Substitutions in a nanobody against an Agrobacterium vitis DUF3768 protein

The surface covered by this nanobody, on a DUF3768 domain-containing protein from Agrobacterium vitis, was made up of strands, neighbouring loops and one side of a helix.

Target sequence: METVPLPHGEAINFVNDCKRKSAKILGMELVYRRGGDLVLDNKNIVDFTMINYETRDWSSDADFLLRYLRDEGDHDALFVIVYE

Starting nanobody (VHH): QVQLQESGGGLVAAGGSLRLSCAASGNTDSIYSMGWYRQAPGKERELVASIFSLGYINYADSVKGRFTISRDNAKNTVYLAMASLKPEDTAVYYCAADVARGTLLSRRGSPPHYYWGQGTQVTVSS

Modelled complex:
């Protein structure tokens, strides 16, 4: 499953909801509006499934995203979150 | 195309330290992850550490607390600082880079990296 591109505050809410429901967040990517279009920021991707997929601490992954969004997240970006 | 050039391998006594470097060149604009794998004789290649452009860092459990991955974005270079080395760390160490090719969903379940370096030997003597 993946979200629509979410504004910063909605992305935080979605990650918190995933954490409450014990849903697995598989990754996140950033997109930007450029000239009326949505453009993937190829450098700002994280894929949690690359290492130890079977034994990951998904709550820890969610906590990383929450820290990133609160401390470094670009409020002009939109966020696509991939989850199960 | 992306080319990866590793350096810094060698022979070191147990308890010693080494620092590996991997410089990326070519079409580096879409690299979203770089990392280190290792392969010991008779074993499969395993991930050692990776660093994502968003700042997420992963370590294999066997190296946590001893190895540190870092990146110099200005040089498109990643480093692996290896400390408290053990004989079981003996392996060929490979740099790898992962390049964006679409949405994260299209990449789900794919091999983690598309470009590999030539490898550098690390040998830890007893």
């Amino acid at each position: 499953m993946e979200t629509v591109p979410l504004p910063h505050g909605e992305a935080i809410n979605f990650v918190n909801d995933c954490k409450r429901k014990s849903a697995k967040i598989l990754g996140m990517e950033l997109v930007y509006r450029r000239g009326g279009d949505l453009v993937l920021d190829n450098k700002n991707i994280v894929d949690f499934t690359m290492i130890n997929y079977e034994t990951r601490d998904w709550s820890s992954d969610a906590d990383f995203l929450l820290r990133y969004l609160r401390d470094e997240g670009d409020h002009d970006a939109l966020f696509v979150i991939v989850y199960e | 195309q992306v080319q990866l050039q590793e350096s810094g391998g060698g022979l070191v006594a147990a308890g010693g330290s080494l620092r590996l470097s991997c410089a990326a060149s070519g079409n580096t604009d879409s690299i979203y992850s770089m990392g280190w794998y290792r392969q010991a004789p008779g074993k499969e290649r395993e991930l050692v550490a990776s660093i994502f452009s968003l700042g997420y860092i992963n370590y294999a459990d066997s190296v946590k607390g001893r190895f540190t991955i870092s990146r110099d974005n200005a040089k498109n270079t990643v480093y692996l600082a290896m400390a408290s080395l053990k004989p079981e760390d003996t392996a060929v160490y490979y740099c790898a880079a992962d390049v964006a090719r679409g949405t994260l969903l299209s990449r789900r379940g794919s091999p983690p990296h598309y470009y590999w370096g030539q490898g550098t030997q690390v040998t830890v003597s007893s």

On the target, the strands included Leu26 to Glu29, Ile45 to Asp47 and Val82. The loops supplied Asn42 to Asn44 and much of Phe48 to Arg56, and the helix presented Asp61, Phe64 and Tyr68. Residues were numbered sequentially along each chain, without an antibody numbering scheme. All structures and effects came from computation, and none was measured in an experiment.

Round 1 tried Tyr32Glu in the nanobody's CDR1, and predicted affinity fell. An aromatic ring gave way to a carboxylate, but neither version could be placed reliably on the target, so no contacts could explain the result. The starting sequence remained the working design.

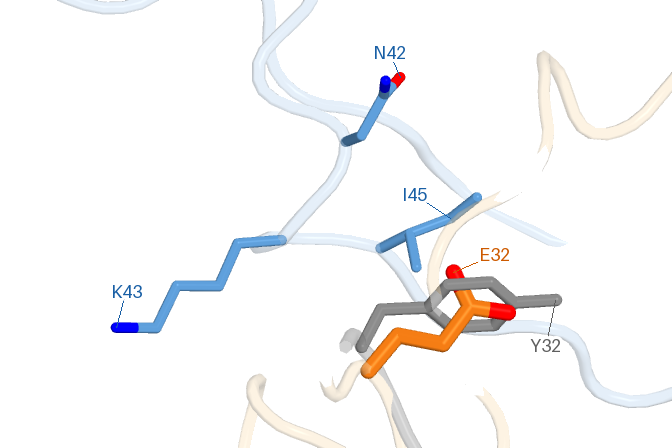
Tyr32Glu near target Asn42, Lys43 and Ile45, with the old side chain in gray, the new one in orange and target residues in blue. These views use one predicted model apiece and draw its polar contacts as dashes; only those that persist from model to model count as bonds in the text.

In round 2, Thr28Ser + Asp29Tyr + Ser30Thr in CDR1 weakened the modelled interaction. The binding geometry was again uncertain before and after, and the loss could not be assigned to any one substitution. All three were dropped.

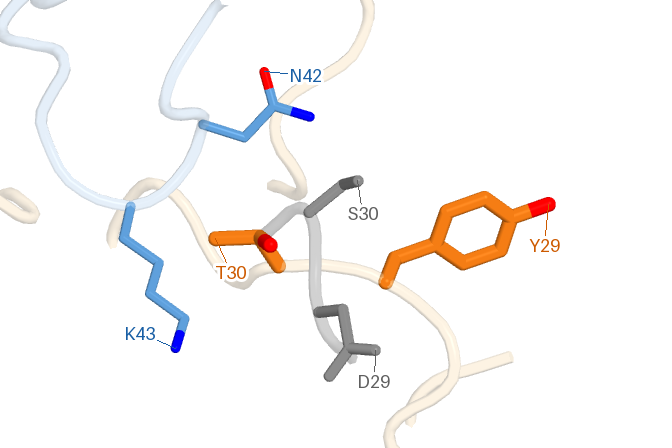
Ser30Thr and Asp29Tyr beside target Asn42 and Lys43.

Round 3 made Leu54Ile in CDR2, and predicted affinity rose. The nanobody now took up a well-defined position, with Ile54 against target Asn44, Val46, Phe64 and Tyr68. Isoleucine has the same size as leucine but branches closer to the backbone, a shape that may have better fitted this largely hydrophobic patch between strand and helix. This became the working design.

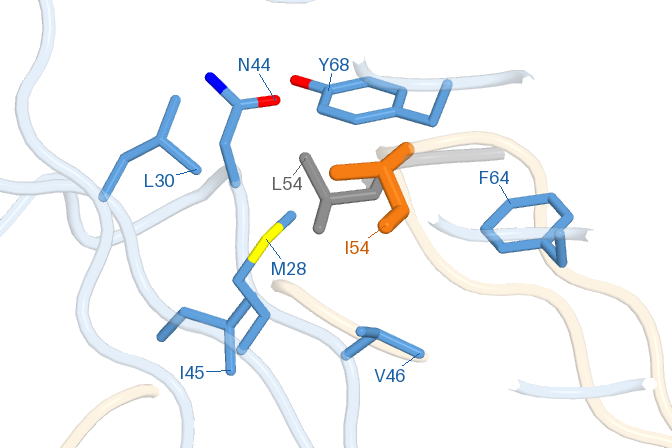
Leu54Ile among target residues including Asn44, Val46, Phe64 and Tyr68.

With Tyr56Ile + Thr103Phe in round 4, the modelled interaction became much weaker. Tyr56 in CDR2 had rested on target Val46, Phe48 and Phe64 and hydrogen-bonded to target Arg56 and Asp61, while Thr103 in CDR3 had only grazed target Glu2 and Glu29. The variant had no dependable placement. Removing one ring, adding the other or both could have been responsible, and neither substitution was kept.

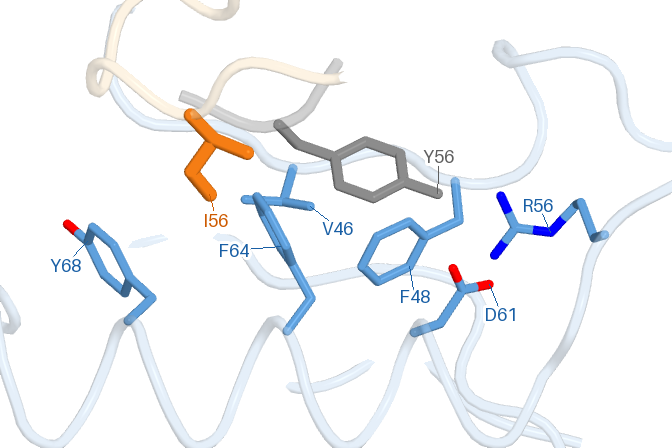
Tyr56Ile with target Val46, Phe48, Arg56, Asp61, Phe64 and Tyr68.

Round 5 tested Tyr56Phe, which strengthened the modelled interaction. The ring stayed against target Val46, Phe48 and Phe64, while the hydrogen bonds to target Arg56 and Asp61 went with the hydroxyl. Elsewhere, binder Ser30 gained a hydrogen bond to target Asn42. Aromatic packing apparently mattered more here than the hydroxyl, whose bonds may not have repaid the cost of taking it out of water. Phe56 was carried forward.

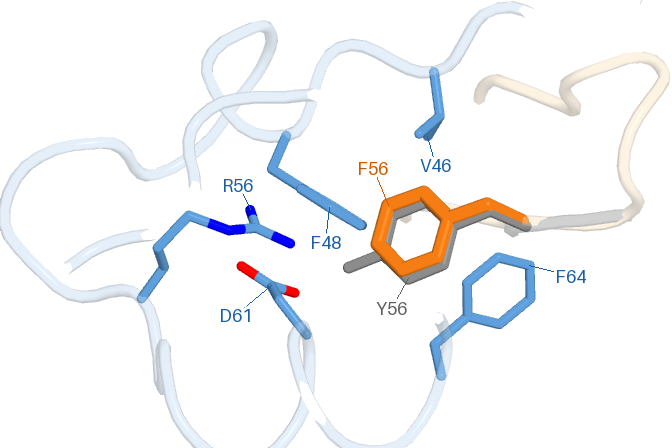
Tyr56Phe with target Val46, Phe48, Arg56, Asp61 and Phe64.

Leu105Phe in CDR3, tried in round 6, left predicted affinity about the same. Leucine had lain against target Glu2, whereas phenylalanine lay against target Glu29 and Ile45 and made a backbone hydrogen bond to Glu29. The new contacts seemed to be an even trade for the old, and the working design kept leucine.

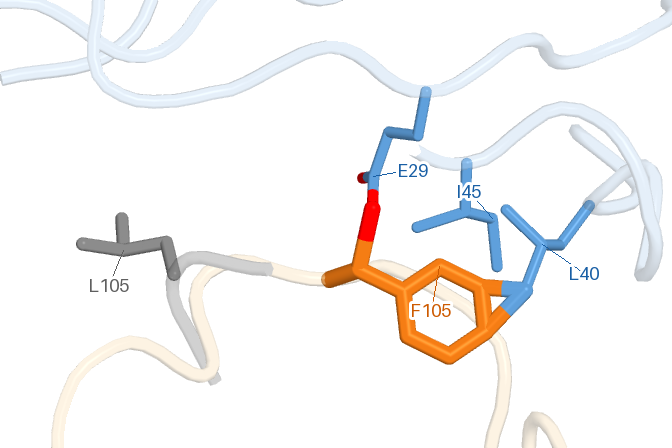
Leu105Phe near target Glu29, Leu40 and Ile45, with the old binder laid onto the new pose.

Round 7 combined Ser33Val + Leu105Ala + Arg108Leu, and predicted affinity went up. In CDR1, Val33 packed against target Met50, which serine had hardly reached. In CDR3, Ala105 kept the contact with target Glu2, and Leu108 settled onto target Leu26, Asp47 and Val82, where arginine had only brushed Leu26. Better nonpolar packing was a plausible cause, though no single substitution was isolated. All three entered the working design.

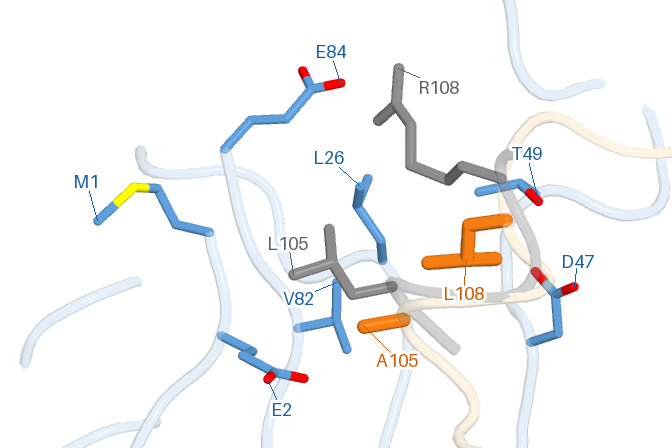
Leu105Ala and Arg108Leu with target residues including Glu2, Leu26, Asp47 and Val82.

In round 8, Ser30Gln made no appreciable difference to the modelled interaction. Ser30 by now only skimmed target Asn42, and the longer glutamine did no more. Serine stayed.

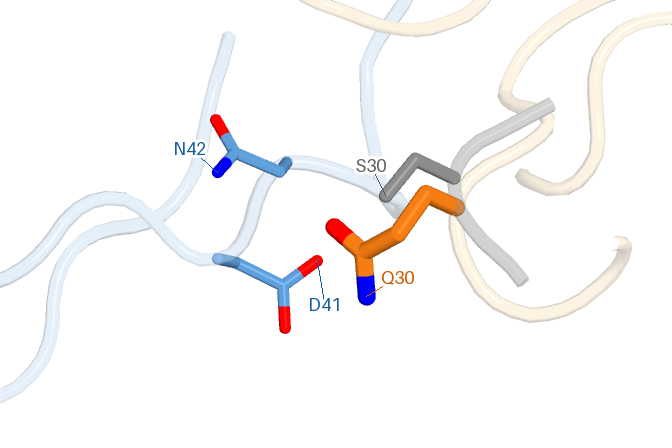
Ser30Gln beside target Asp41 and Asn42.

Round 9 introduced Asn58Ala in CDR2, and the modelled interaction got stronger. Asparagine had packed against target Ile51 and hydrogen-bonded to target Arg56, while alanine made only slight contact with either. These contacts did not explain the gain, although a smaller residue may have let its neighbours sit more comfortably. Ala58 was retained.

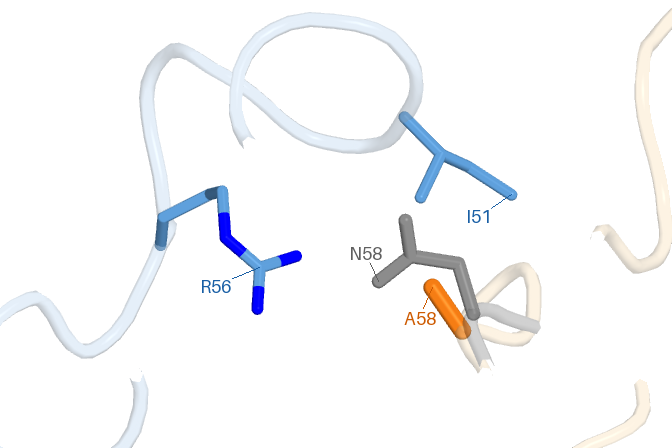
Asn58Ala beside target Ile51 and Arg56.

After Gly55Thr in round 10, predicted affinity fell sharply. This CDR2 glycine, between Ile54 and Phe56, had been in light contact with target Phe64, and with threonine the complex could no longer be modelled with confidence. A branched side chain may have crowded the target helix or disfavoured a backbone turn that glycine adopts easily. The working design kept Gly55.

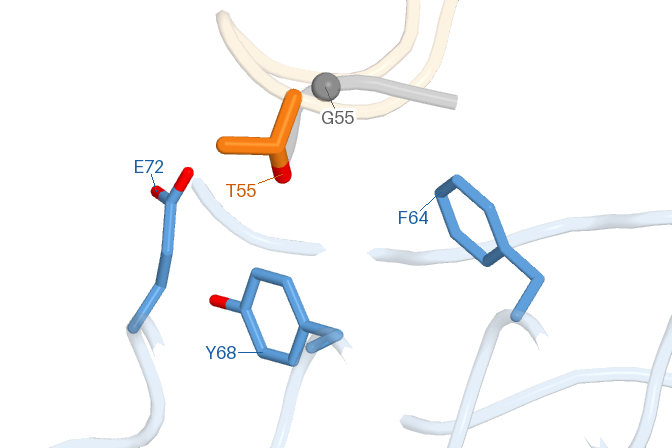
Gly55Thr near target Phe64, Tyr68 and Glu72.

Round 11 paired Ser30Gln + Ile31Leu in CDR1, and predicted affinity held roughly level. Before and after, position 30 only grazed target Asn42 and position 31 only grazed target Lys43. The binder's framework Asp61 gained a hydrogen bond to target Thr55, with no evident net benefit. The pair was not adopted.

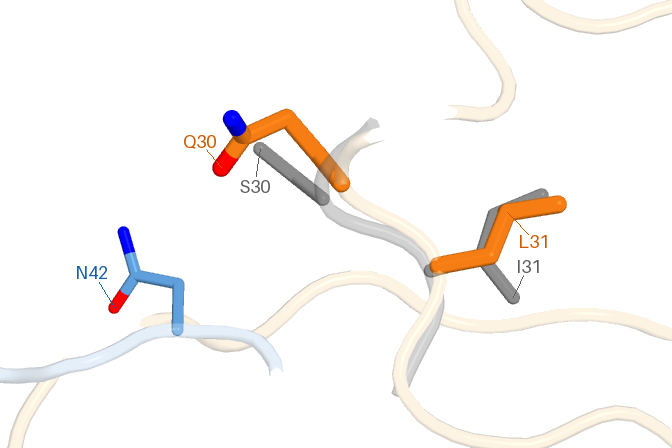
Ser30Gln and Ile31Leu near target Asn42.

Tyr59Ser in CDR2, in round 12, left the modelled interaction essentially unchanged. A backbone hydrogen bond to target Asn52 gave way to marginal contact with target Ile51 and Asn52, which suggested that the tyrosine ring contributed little. The working design stayed as it was.

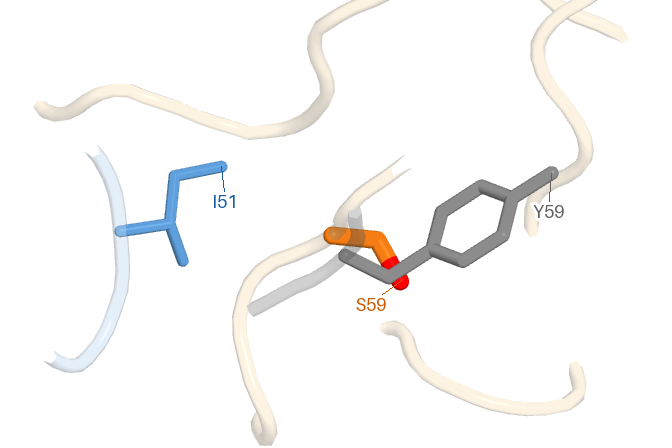
Tyr59Ser beside target Ile51.

Round 13 tried Tyr32Thr, and the modelled interaction weakened. Tyrosine had covered target Lys43 and Ile45, but threonine reached only Ile45. Binder Asp29 also lost its backbone hydrogen bond to target Lys43, and binder Ala105 came away from target Glu2. The broad ring probably helped seat CDR1 on the target loop, and it was kept.

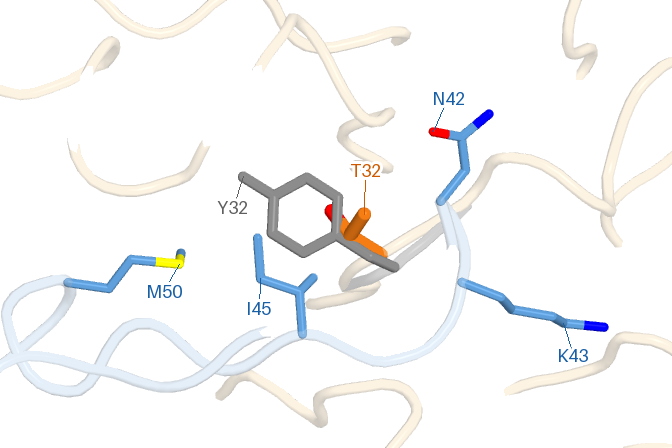
Tyr32Thr with target Asn42, Lys43, Ile45 and Met50.

In round 14, Asp29Lys + Phe52Trp + Ala105Asp brought a large fall in predicted affinity. Asp29 had made the backbone hydrogen bond to target Lys43, Phe52 in CDR2 had sat on target Val46, Asp47 and Met50, and Ala105 had touched target Glu2. No trustworthy arrangement was found for the variant. Lysine near a lysine, aspartate near a glutamate and an oversized ring were all possible causes that could not be separated. The set was discarded.

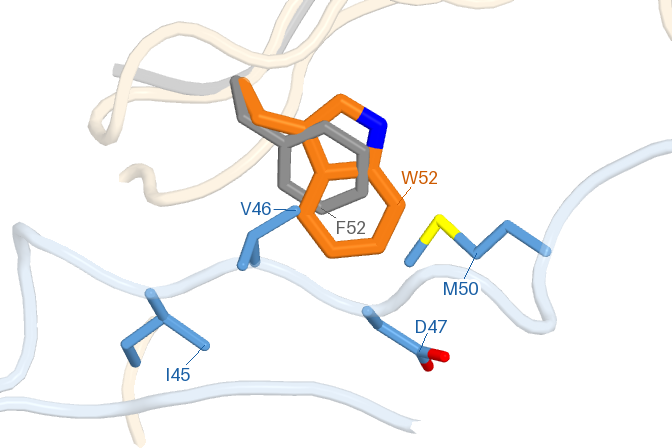
Phe52Trp with target Ile45, Val46, Asp47 and Met50, the variant laid onto the earlier design's pose.

Round 15 made Ser30Leu + Tyr59His, and predicted affinity rose. Leu30 remained at the fringe of target Asn42, and His59 preserved the backbone hydrogen bond to target Asn52. The new contacts were just along the chain from His59: binder Ala60 packed against target Ile51, and binder Asp61 formed a backbone hydrogen bond to target Asn52 and a hydrogen bond to target Thr55. A closer fit of this segment may have accounted for the gain, but neither substitution was tested alone. Both were carried forward.

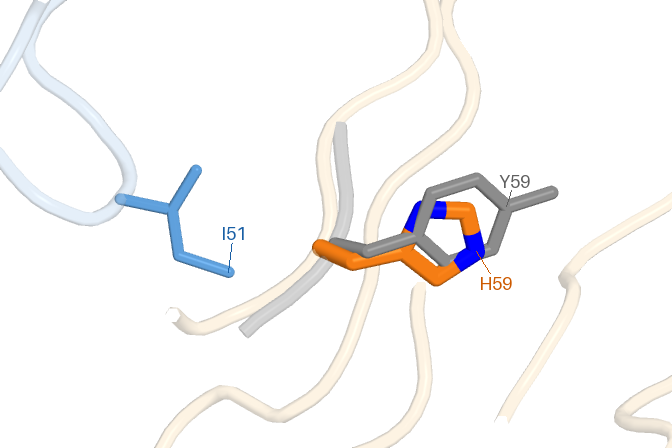
Tyr59His beside target Ile51.

With Leu104His in round 16, the modelled interaction got weaker. This CDR3 leucine had nestled among target Gly27, Met28, Glu29, Ile45 and Val82, with a backbone hydrogen bond to Glu29, whereas histidine merely brushed target Glu2. Binder Ile54, Ala105 and Leu108 lost contact with target Ile45, Glu2 and Leu26, respectively. New packing of binder Leu30 on target Asn42 and binder Leu108 on target Gly27 did not compensate. The polar imidazole seemed poorly suited to this mostly nonpolar strand surface, and Leu104 stayed.

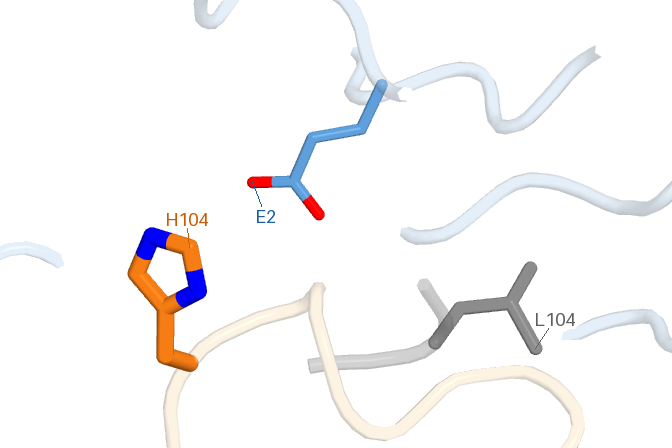
Leu104His near target Glu2, with the old binder laid onto the new pose.

Round 17 placed Ser50Pro in CDR2, which raised predicted affinity. Serine had scarcely reached target Met50 and Ile51, while proline packed against Ile51. Binder Ala60 lost its own contact with that isoleucine, and binder Asp61 lost a hydrogen bond to target Asn52, though its backbone bond persisted. The nonpolar ring was likely a better partner for isoleucine than a hydroxyl. Pro50 joined the working design.

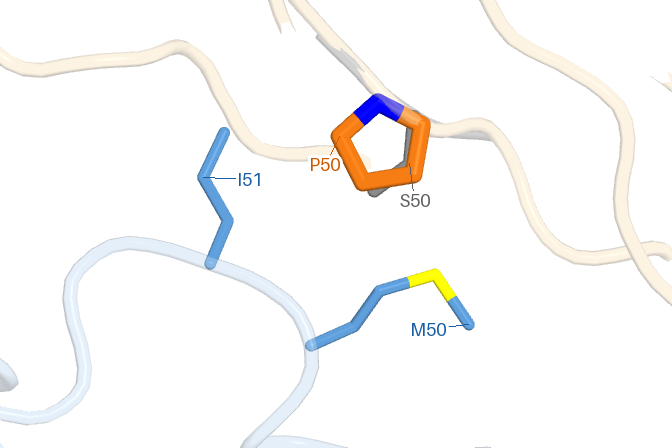
Ser50Pro beside target Met50 and Ile51.

In round 18, Tyr32Arg made the modelled interaction far weaker. Arginine still lay on target Lys43 and Ile45 and added hydrogen bonds to target Asn42, including its backbone. Binder Phe52 gained contact with target Ile45, and binder Arg101 replaced Ala100 against target Asn42. As with threonine, however, binder Asp29 and Ala105 lost their links to target Lys43 and Glu2. The contacts alone did not explain so large a fall, though a positive charge beside Lys43 may have contributed. Since glutamate, threonine and arginine all fared worse, the position appeared to favor an aromatic ring, and Tyr32 remained.

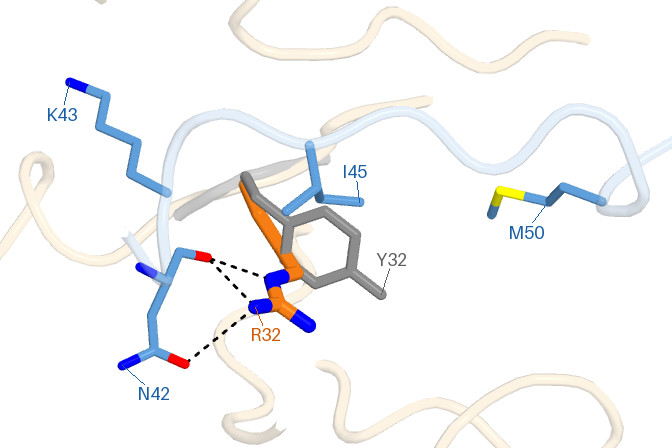
Tyr32Arg with target Asn42, Lys43, Ile45 and Met50.

The best design was the working design from round 17, carrying Ser30Leu + Ser33Val + Ser50Pro + Leu54Ile + Tyr56Phe + Asn58Ala + Tyr59His + Leu105Ala + Arg108Leu. Its predicted affinity was far above that of the start, and its interface was modelled with confidence.

Final nanobody: QVQLQESGGGLVAAGGSLRLSCAASGNTDLIYVMGWYRQAPGKERELVAPIFSIGFIAHADSVKGRFTISRDNAKNTVYLAMASLKPEDTAVYYCAADVARGTLASRLGSPPHYYWGQGTQVTVSS

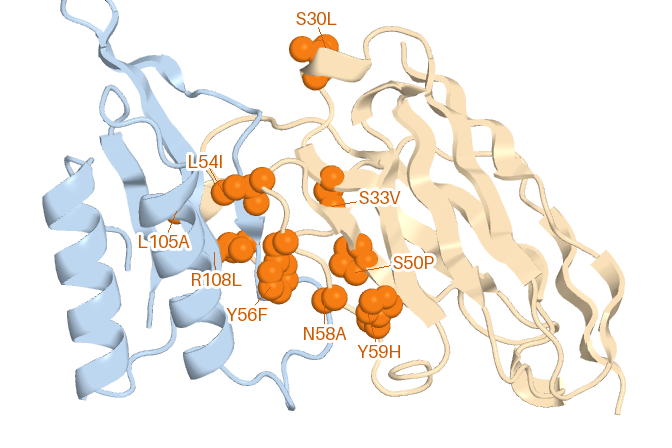
The whole final complex, with the target in pale blue, the binder in pale orange and side chains that differ from the start as orange spheres.

Against this target, the predictions favored closely fitted nonpolar side chains. In CDR2, that meant branched Ile54 and aromatic Phe56 on the patch formed by target Val46, Phe48, Phe64 and Tyr68, with Gly55 between them. Around target Met50 and Ile51, they favored binder Pro50 and a small Ala58, alongside Val33, Phe52 and framework Leu47, whose separate contributions were not tested. In CDR1 they favored the ring of Tyr32 over target Lys43 and Ile45, and in CDR3 the aliphatic Leu104 on the target strands, with Leu108 nearby. Hydrogen bonds to target Glu29, Lys43 and Asn52 ran largely through backbone atoms, and binder positions 30, 31, 59 and 105 tolerated some variety.

The predictions disfavored a charged or small polar residue at binder position 32, threonine at 55 and histidine at 104. Removing the ring at 56, enlarging the residues at 52 or 103, and placing like charges near the target at 29 or 105 were suspect, but appeared only in combinations. Extra hydrogen bonds were a poor guide, since predicted affinity rose when they were removed at binder positions 56 and 58 and fell when they were added at 32.